Antibody Fv variants against NADH dehydrogenase [ubiquinone] 1 alpha subcomplex subunit 2

A tyrosine projecting from a helix, next to a strand of hydrophobic and charged residues, marked this site on NADH dehydrogenase [ubiquinone] 1 alpha subcomplex subunit 2. All structures and binding outcomes here were computed, and none came from an assay.

Target sequence: MAARALKFPSHLKELRIHLCQKSPASQGVRDFIEKSYVDLKKTNPSTPILIRECSGVNPKVWARFEMGRESSVSLDGLKMDQVSSSINTLVQQR

Starting Fv: VH: EVQLVQSGAEVKKPGSSVKVSCKASGGRFGFSFVSWVRQAPGQGLEWMGVILAIGGDKDYAQKFQGRVTITADESTSTAYMELSSLRSEDTAVYYCARRALFSEKDGVPYWGQGTLVTVSS VL: NFMLTQPHSVSESPGKTVTISCTRSSGDIEGGYVQWYQQRPGSAPTTVIYRNDERPSGVPDRFSGSIDSSSNSASLTISGLKTEDEADYYCQSQDDDTDVRVFGGGTKLTVL

Folding the sequences together gives this model.
């Protein structure tokens, strides 16, 4: 994964990634975390990145912003690069 | 095969601190959750907190917030739990438990042997 | 926050089948994986079921786990009971929104 890990905006307070540990629908999310989590955490050390493995869930990512506002996007069936792009779009929201 | 080996038993005075270690072998330590669970004599299992060994994201049971610190050292594959301001009711066996992330077949939670901490005057 | 409620004790004769329940008080039982731990007197817990219904290597197939959404519960079933099955059994799950783990109160299984 590239050294150009995504830098989160300061108004992002938490990222939560939901996935299934075995389903094909979550394969891109698993690949993304395995390849990118370390660099992402190093680039964004103060922002919690929570990983939730649940049976049978469609993969999804939640962003919590200032004042408790949340947004989400489906990661269902996305490949690793698409997962990265979707998270970038999500976290840049105001 | 995953094994967890904890540090030895300790006797502590009230008001002091204890730090228990949990050394893992097997699997990728960084991509695993390590929980700390205690058991007072004759009582059930009580969850204290958890850490994702890589990155250090952690969460604590509210009861222990402010008294417990959980850390992990990926280079030595060791997790630590430190409990401060010890009281007699903290006398218990302290367990670590580890579960690997992203492993369908190896995601079994494994337990350490336990560390008896006795708090007495 | 949610609780996991288990019967305090169950007993059954060797060769028979026992089921230990684990009922979640709020939120869906399917919201997090359920584990089952066996603890014999004087020993550390060991995992007998993880991810609701999977057995670790070395755990006999007479141990099985299940989820029932309608009763919002998990169950551990032990068939062909043996005297070595006499132990405390704990269920454990996770809060939907946090890393917090929740243990049931434990069930003492007596094999008479």
């Amino acid at each position: 994964m590239a050294a150009r890990a995504l830098k989160f905006p300061s108004h992002l307070k938490e990222l939560r990634i939901h996935l299934c540990q075995k389903s094909p629908a979550s394969q891109g999310v698993r690949d993304f975390i395995e390849k990118s989590y370390v660099d992402l955490k190093k680039t964004n050390p103060s922002t919690p990145i929570l990983i939730r493995e649940c049976s049978g869930v469609n993969p999804k990512v939640w962003a919590r912003f200032e004042m408790g506002r949340e947004s989400s996007v489906s990661l269902d069936g996305l490949k690793m690069d698409q997962v990265s792009s979707s998270i970038n779009t999500l976290v840049q929201q105001r | 095969e995953v094994q967890l080996v904890q540090s030895g038993a300790e006797v502590k005075k009230p008001g002091s601190s204890v730090k228990v270690s949990c050394k893992a072998s097997g699997g990728r330590f960084g991509f695993s959750f390590v929980s700390w669970v205690r058991q007072a004599p004759g009582q059930g299992l009580e969850w204290m907190g958890v850490i994702l060994a890589i990155g250090g994201d952690k969460d604590y049971a509210q009861k222990f917030q402010g008294r417990v610190t959980i850390t992990a050292d990926e280079s030595t594959s060791t997790a630590y739990m430190e409990l401060s301001s010890l009281r007699s009711e903290d006398t218990a066996v302290y367990y670590c438990a580890r579960r690997a992330l992203f492993s369908e077949k190896d995601g079994v939670p494994y337990w350490g042997q336990g560390t008896l901490v006795t708090v007495s005057s | 926050n949610f609780m996991l409620t288990q019967p305090h004790s169950v007993s059954e004769s060797p060769g028979k089948t026992v089921t230990i329940s684990c009922t979640r008080s709020s939120g869906d039982i399917e919201g997090g994986y359920v584990q089952w731990y066996q603890q014999r007197p004087g020993s550390a817990p060991t995992t007998v079921i993880y991810r609701n219904d999977e057995r670790p290597s070395g755990v006999p197939d007479r141990f099985s786990g299940s989820i029932d959404s309608s009763s919002n519960s998990a169950s551990l079933t032990i068939s062909g009971l043996k005297t070595e099955d006499e132990a405390d059994y704990y269920c454990q799950s996770q809060d939907d929104d946090t890393d917090v783990r929740v243990f049931g109160g434990g069930t003492k299984l007596t094999v008479l």

Numbering is sequential along each chain, with no antibody scheme. In the starting model, VH Phe31, Leu52 and Ile54 surrounded that tyrosine, target Tyr37. CDR-H3 reached both helix and strand, while VL covered the area around target Arg52 and Ser55. Each variant was compared with the parent sequence, meaning the best design up to that point.

Against the target, VH p.Arg99Phe with VH p.Leu101Asn made for a far worse predicted binder. In the parent's CDR-H3, Arg99 formed a salt bridge with target Glu53, and Leu101 lay against target Ile51 and Glu53. The variant could not be placed reliably. Losing either the charge pair or the hydrophobic contact could have been responsible.

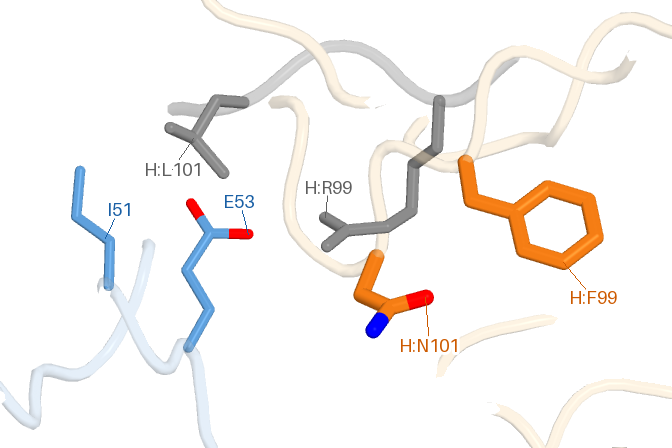
VH p.Arg99Phe and p.Leu101Asn on the parent's pose near target Ile51 and Glu53, with old side chains gray, new ones orange and target residues blue. In every panel, a dashed line is a polar contact in that particular model; some don't hold up in repeat predictions, and the text doesn't count them.

Binding was modelled for VH p.Phe31Met in CDR-H1, which made little difference. The ring had rested on target Ile33, Glu34 and Tyr37, whereas methionine only grazed Ile33, Tyr37 and Val38. VH Phe102 gained packing against target Glu53, perhaps compensating. The parent was kept.

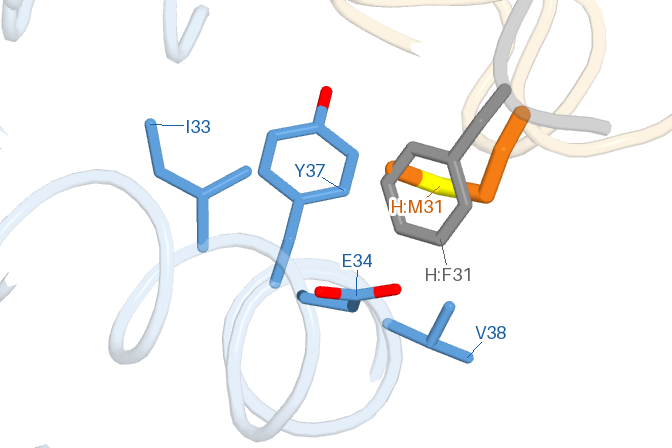
VH p.Phe31Met beside target Ile33, Glu34, Tyr37 and Val38.

When VH p.Phe102Asp was introduced in CDR-H3, the predicted verdict was severe impairment. Phenylalanine had nestled against target Leu19, Arg30 and Ile33, with a backbone hydrogen bond to Glu53. No dependable pose emerged, but a short carboxylate seemed a poor match for that largely nonpolar contact.

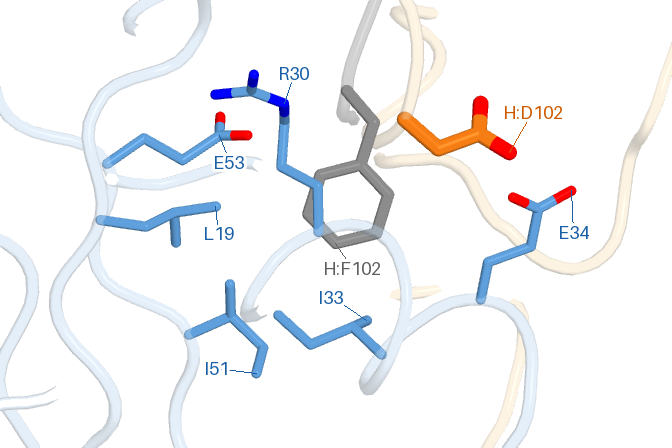
VH p.Phe102Asp among target Leu19, Arg30, Ile33, Glu34, Ile51 and Glu53.

VH p.Gly55Ala with VH p.Leu101Phe made for a worse binder in the prediction. Gly55 in CDR-H2 had only brushed target Tyr37 and Lys41, while Leu101 sat on target Ile51 and Glu53. Both mutations added bulk, so crowding was plausible, but the pose was uncertain and neither could be singled out.

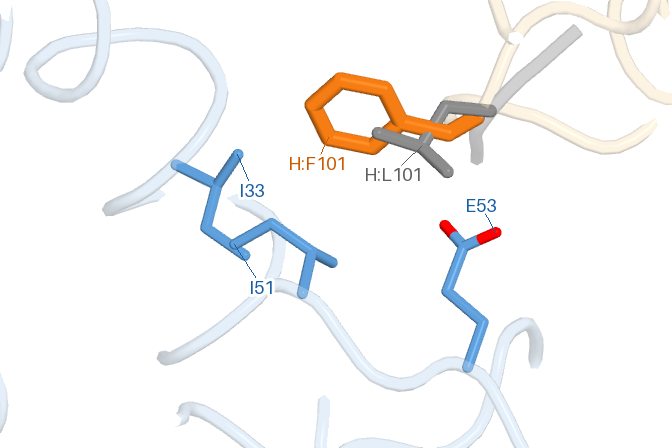
VH p.Leu101Phe near target Ile33, Ile51 and Glu53.

Binding was computed for VH p.Leu101Arg alone, which hurt it badly and left the complex poorly defined. Target Glu53 might look like a partner for arginine, but leucine had also covered target Ile51, where a long, charged side chain probably fitted poorly.

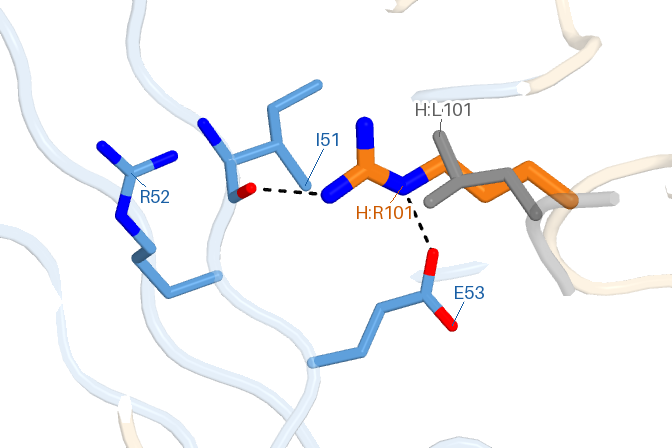
VH p.Leu101Arg near target Ile51, Arg52 and Glu53.

With VL p.Gln94Asp in CDR-L3, the predicted verdict was essentially no change. Both residues only skimmed target Arg52, so the new charge produced no salt bridge. VH Phe102 lost its contact with target Leu19 and its backbone bond to Glu53, without evident cost. The starting Fv remained the parent.

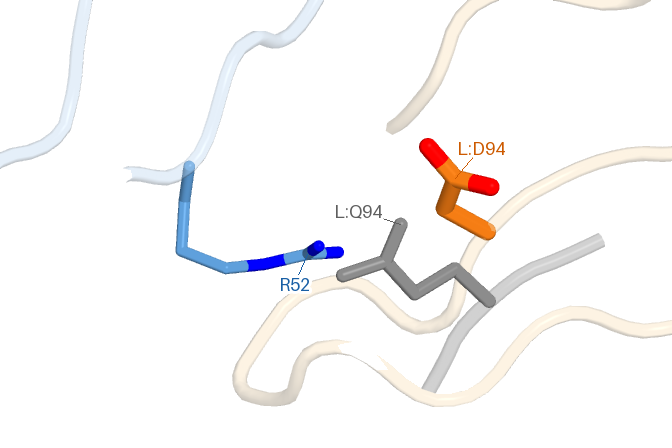
VL p.Gln94Asp beside target Arg52.

Against the target, VL p.Asp99Asn in CDR-L3 made for a better predicted binder and became the parent sequence. A salt bridge to target Arg52 gave way to simple packing against it, which did not by itself explain the gain. Possibly a neutral amide was easier to shield from water than a carboxylate.

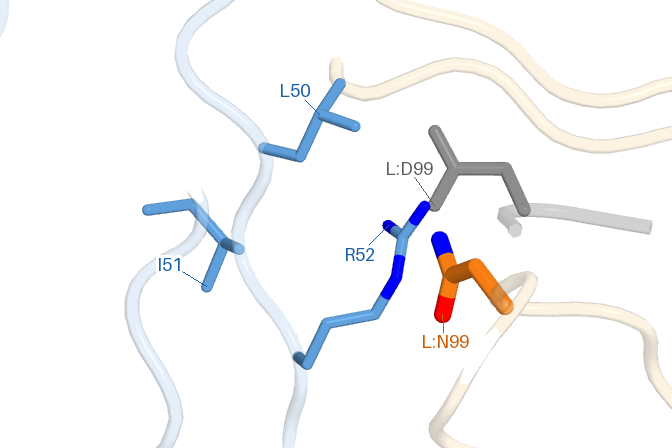
VL p.Asp99Asn alongside target Leu50, Ile51 and Arg52.

VH p.Leu101Arg was evaluated again on this new parent, and it hurt predicted binding. Arginine gave up leucine's contacts with target Ile51 and Glu53 and found no lasting partner. VH Asp57 gained a salt bridge to target Arg52, while VH Phe102 lost contact with target Glu34. This again suggested that leucine's packing mattered.

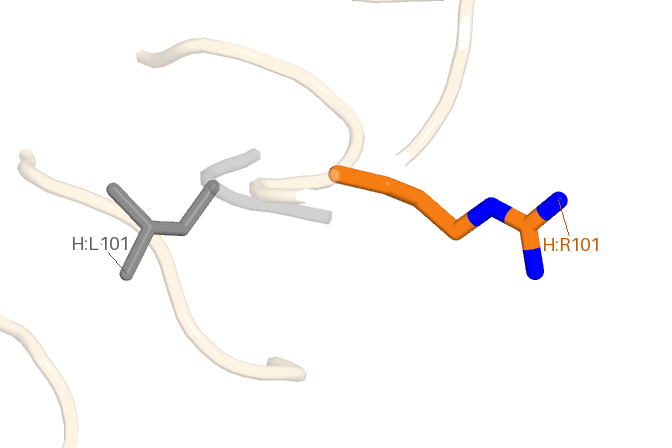
VH p.Leu101Arg with the parent laid onto the variant's pose and no target residue close enough to draw.

When VH p.Asp57Ala and VL p.Tyr33Arg were introduced together, the computed verdict was a large impairment, with no trustworthy pose. Asp57 in CDR-H2 had paired with target Lys41, hydrogen-bonded to Tyr37 and the Ile49 backbone, and touched Leu50. Tyr33 in CDR-L1 had lain against target Gln21 and Ser55. Alanine cannot supply those polar bonds and arginine lacks an aromatic ring, so either mutation could have contributed.

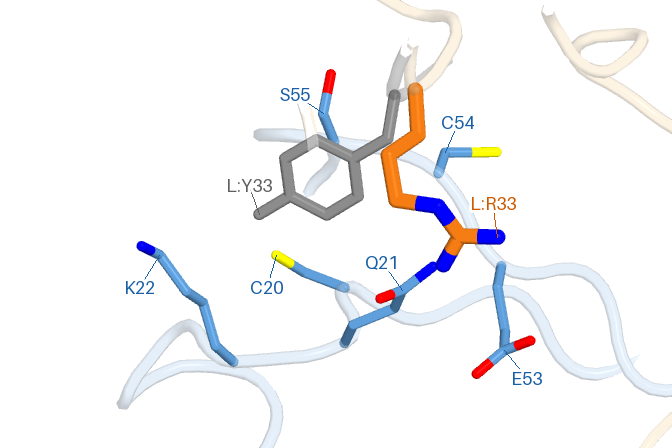
VL p.Tyr33Arg laid onto the parent's pose near target Gln21, Lys22, Cys54 and Ser55.

VL p.Asp96Gln with VL p.Asn99Ser made for a roughly unchanged predicted binder and was not kept. In CDR-L3, position 96 stayed against target Cys54 but lost its backbone bond to Arg52, which serine at VL 99 hardly reached. VL Arg51 also left target Gln21. These losses were apparently tolerable together.

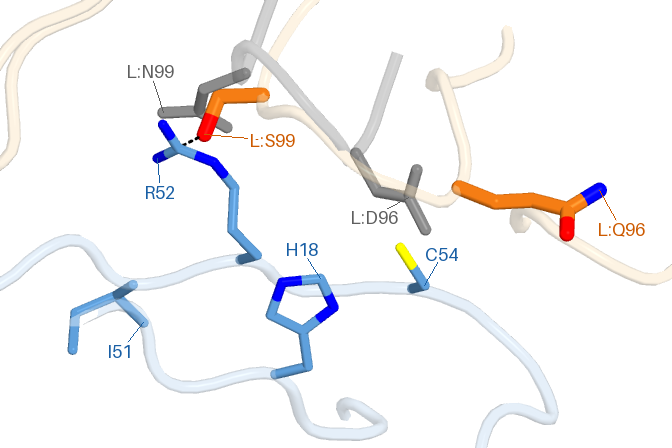
VL p.Asp96Gln and p.Asn99Ser near target His18, Ile51, Arg52 and Cys54.

Binding was modelled for VL p.Asn99Trp, which neither helped nor hurt appreciably. Where asparagine had leaned on target Arg52, tryptophan covered Leu50 and Ile51 and hydrogen-bonded to the Ile51 backbone. The richer contacts brought no clear advantage, so asparagine stayed.

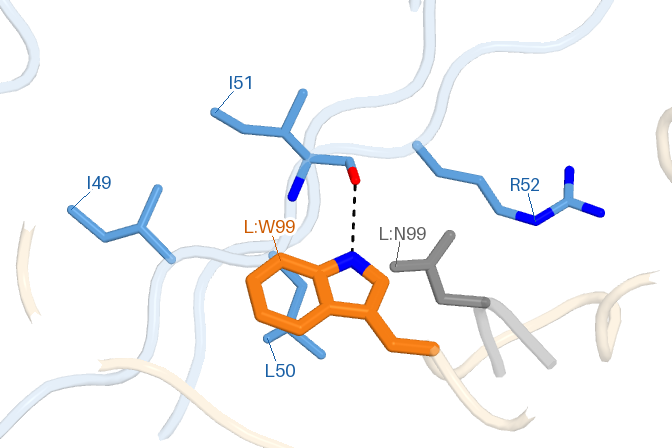
VL p.Asn99Trp alongside target Ile49, Leu50, Ile51 and Arg52.

With VL p.Glu54Tyr and VL p.Thr98Glu, the predicted verdict was impairment. Glu54 in CDR-L2 had formed a salt bridge with target Lys22, which tyrosine merely brushed. Position 98 in CDR-L3 had only marginal contact with target Arg52 before and after. The lost charge pair was a plausible cause, though it was not tested separately.

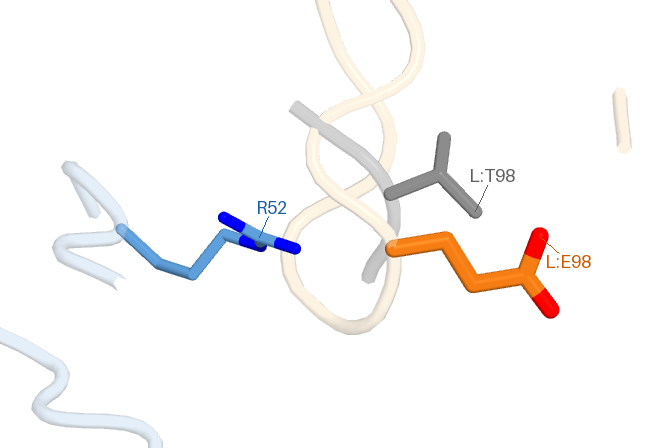
VL p.Thr98Glu beside target Arg52.

VH p.Ile54Val in CDR-H2 made for a better modelled binder and was carried forward. Isoleucine had contacted target Tyr37 and Val38. Valine kept the Tyr37 packing and added a hydrogen bond to it from its own backbone. Being one carbon smaller may have let the loop settle better against the helix.

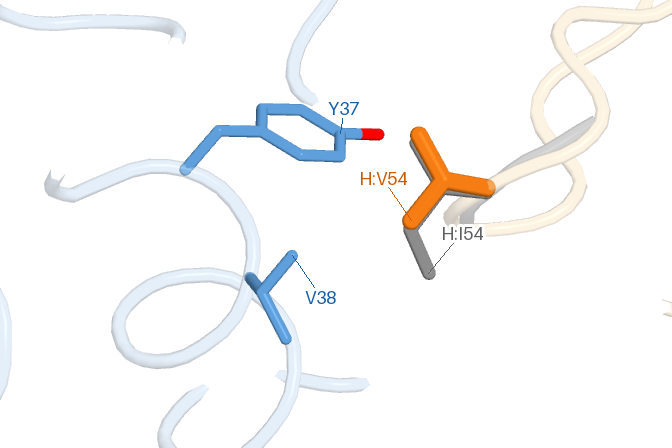
VH p.Ile54Val beside target Tyr37 and Val38.

Binding was computed for VH p.Phe102Thr, which hurt it. In this parent the ring lay across target Arg30, Ile33 and Glu34, whereas threonine scarcely reached Arg30. As with aspartate, a small polar residue probably could not fill the space.

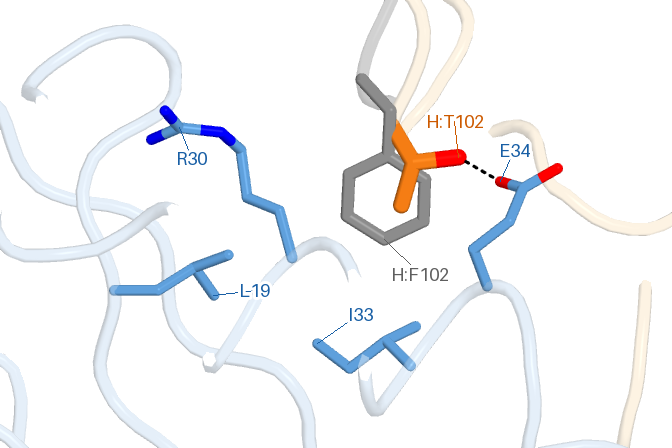
VH p.Phe102Thr near target Leu19, Arg30, Ile33 and Glu34.

When VL p.Gly32Ala and VL p.Asn99Tyr were introduced, the predicted verdict was improvement, and both entered the parent sequence. Position 32 in CDR-L1 shifted its faint contact from target Ser55 to Arg52. Tyrosine traded asparagine's contact with target Arg52 for packing on Leu50 and a hydrogen bond to the Ile51 backbone. Tryptophan had done much the same without benefit, so tyrosine could not simply take the credit.

The surroundings also rearranged. The backbones of VH Phe102 and VL Gly31 gained hydrogen bonds to target Glu53 and Arg52 respectively, and VL Tyr33 gained one to target Gln21. VH Phe33 came off target Ile51, VH Asp57 came off target Leu50, and VH Asp59 lost a salt bridge to target Arg52.

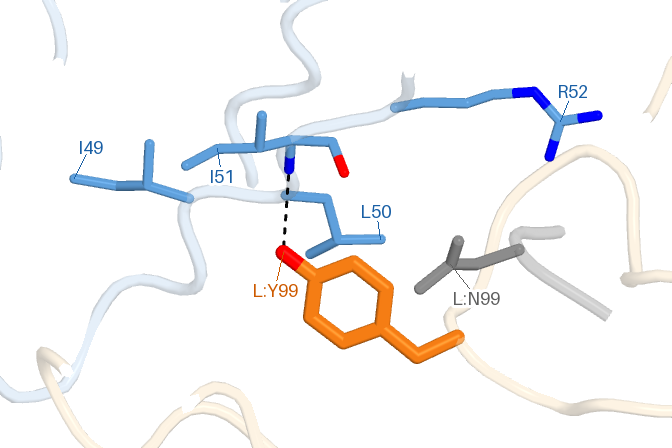
VL p.Asn99Tyr alongside target Ile49, Leu50, Ile51 and Arg52.

Against the target, VL p.Asp97Trp in CDR-L3 made for about the same predicted binding and was not adopted. A salt bridge with target Arg16 became packing against that residue, and VH Asp57 picked up target Pro48. The new packing may have offset the lost charge pair.

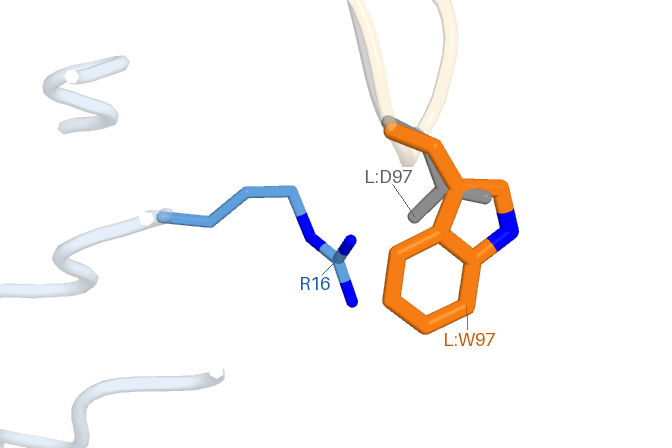
VL p.Asp97Trp beside target Arg16.

The best design overall carried VH p.Ile54Val, VL p.Gly32Ala and VL p.Asp99Tyr, the latter by way of asparagine. It was predicted to bind far better than the start, with a confidently modelled interface.

Final Fv: VH: EVQLVQSGAEVKKPGSSVKVSCKASGGRFGFSFVSWVRQAPGQGLEWMGVILAVGGDKDYAQKFQGRVTITADESTSTAYMELSSLRSEDTAVYYCARRALFSEKDGVPYWGQGTLVTVSS VL: NFMLTQPHSVSESPGKTVTISCTRSSGDIEGAYVQWYQQRPGSAPTTVIYRNDERPSGVPDRFSGSIDSSSNSASLTISGLKTEDEADYYCQSQDDDTYVRVFGGGTKLTVL

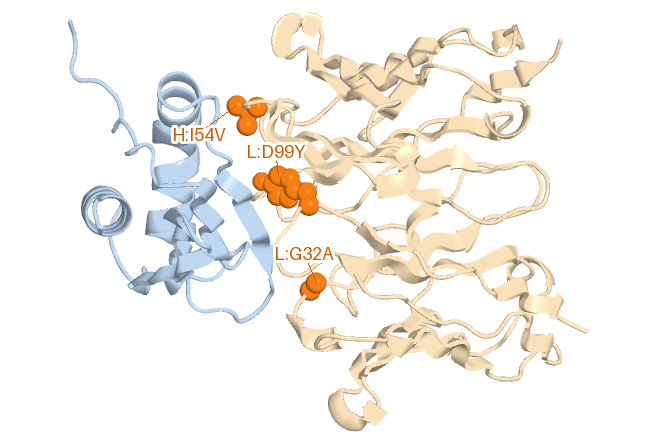
The whole final complex, with the target pale blue, the binder pale orange and side chains that differ from the start as orange spheres.

For this target, the predictions favored hydrophobic CDR-H3 residues spanning helix and strand: phenylalanine at VH 102 against target Leu19, Arg30, Ile33 and Glu34, and leucine at VH 101 over target Ile51 and Glu53. Around target Tyr37, they preferred valine to isoleucine at VH 54 and accepted phenylalanine or methionine at VH 31. At VL 99 they favored a neutral residue over aspartate, with the best result from tyrosine accompanied by alanine at VL 32.

The predictions also supported keeping VH Arg99 opposite target Glu53, VH Asp57 opposite target Lys41, VL Tyr33 by target Gln21 and Ser55, and VL Glu54, although each was changed only in a paired mutation. The clearest things to avoid were small polar residues at VH 102 and arginine at VH 101. Adding acidic residues near target Arg52 brought no predicted gain.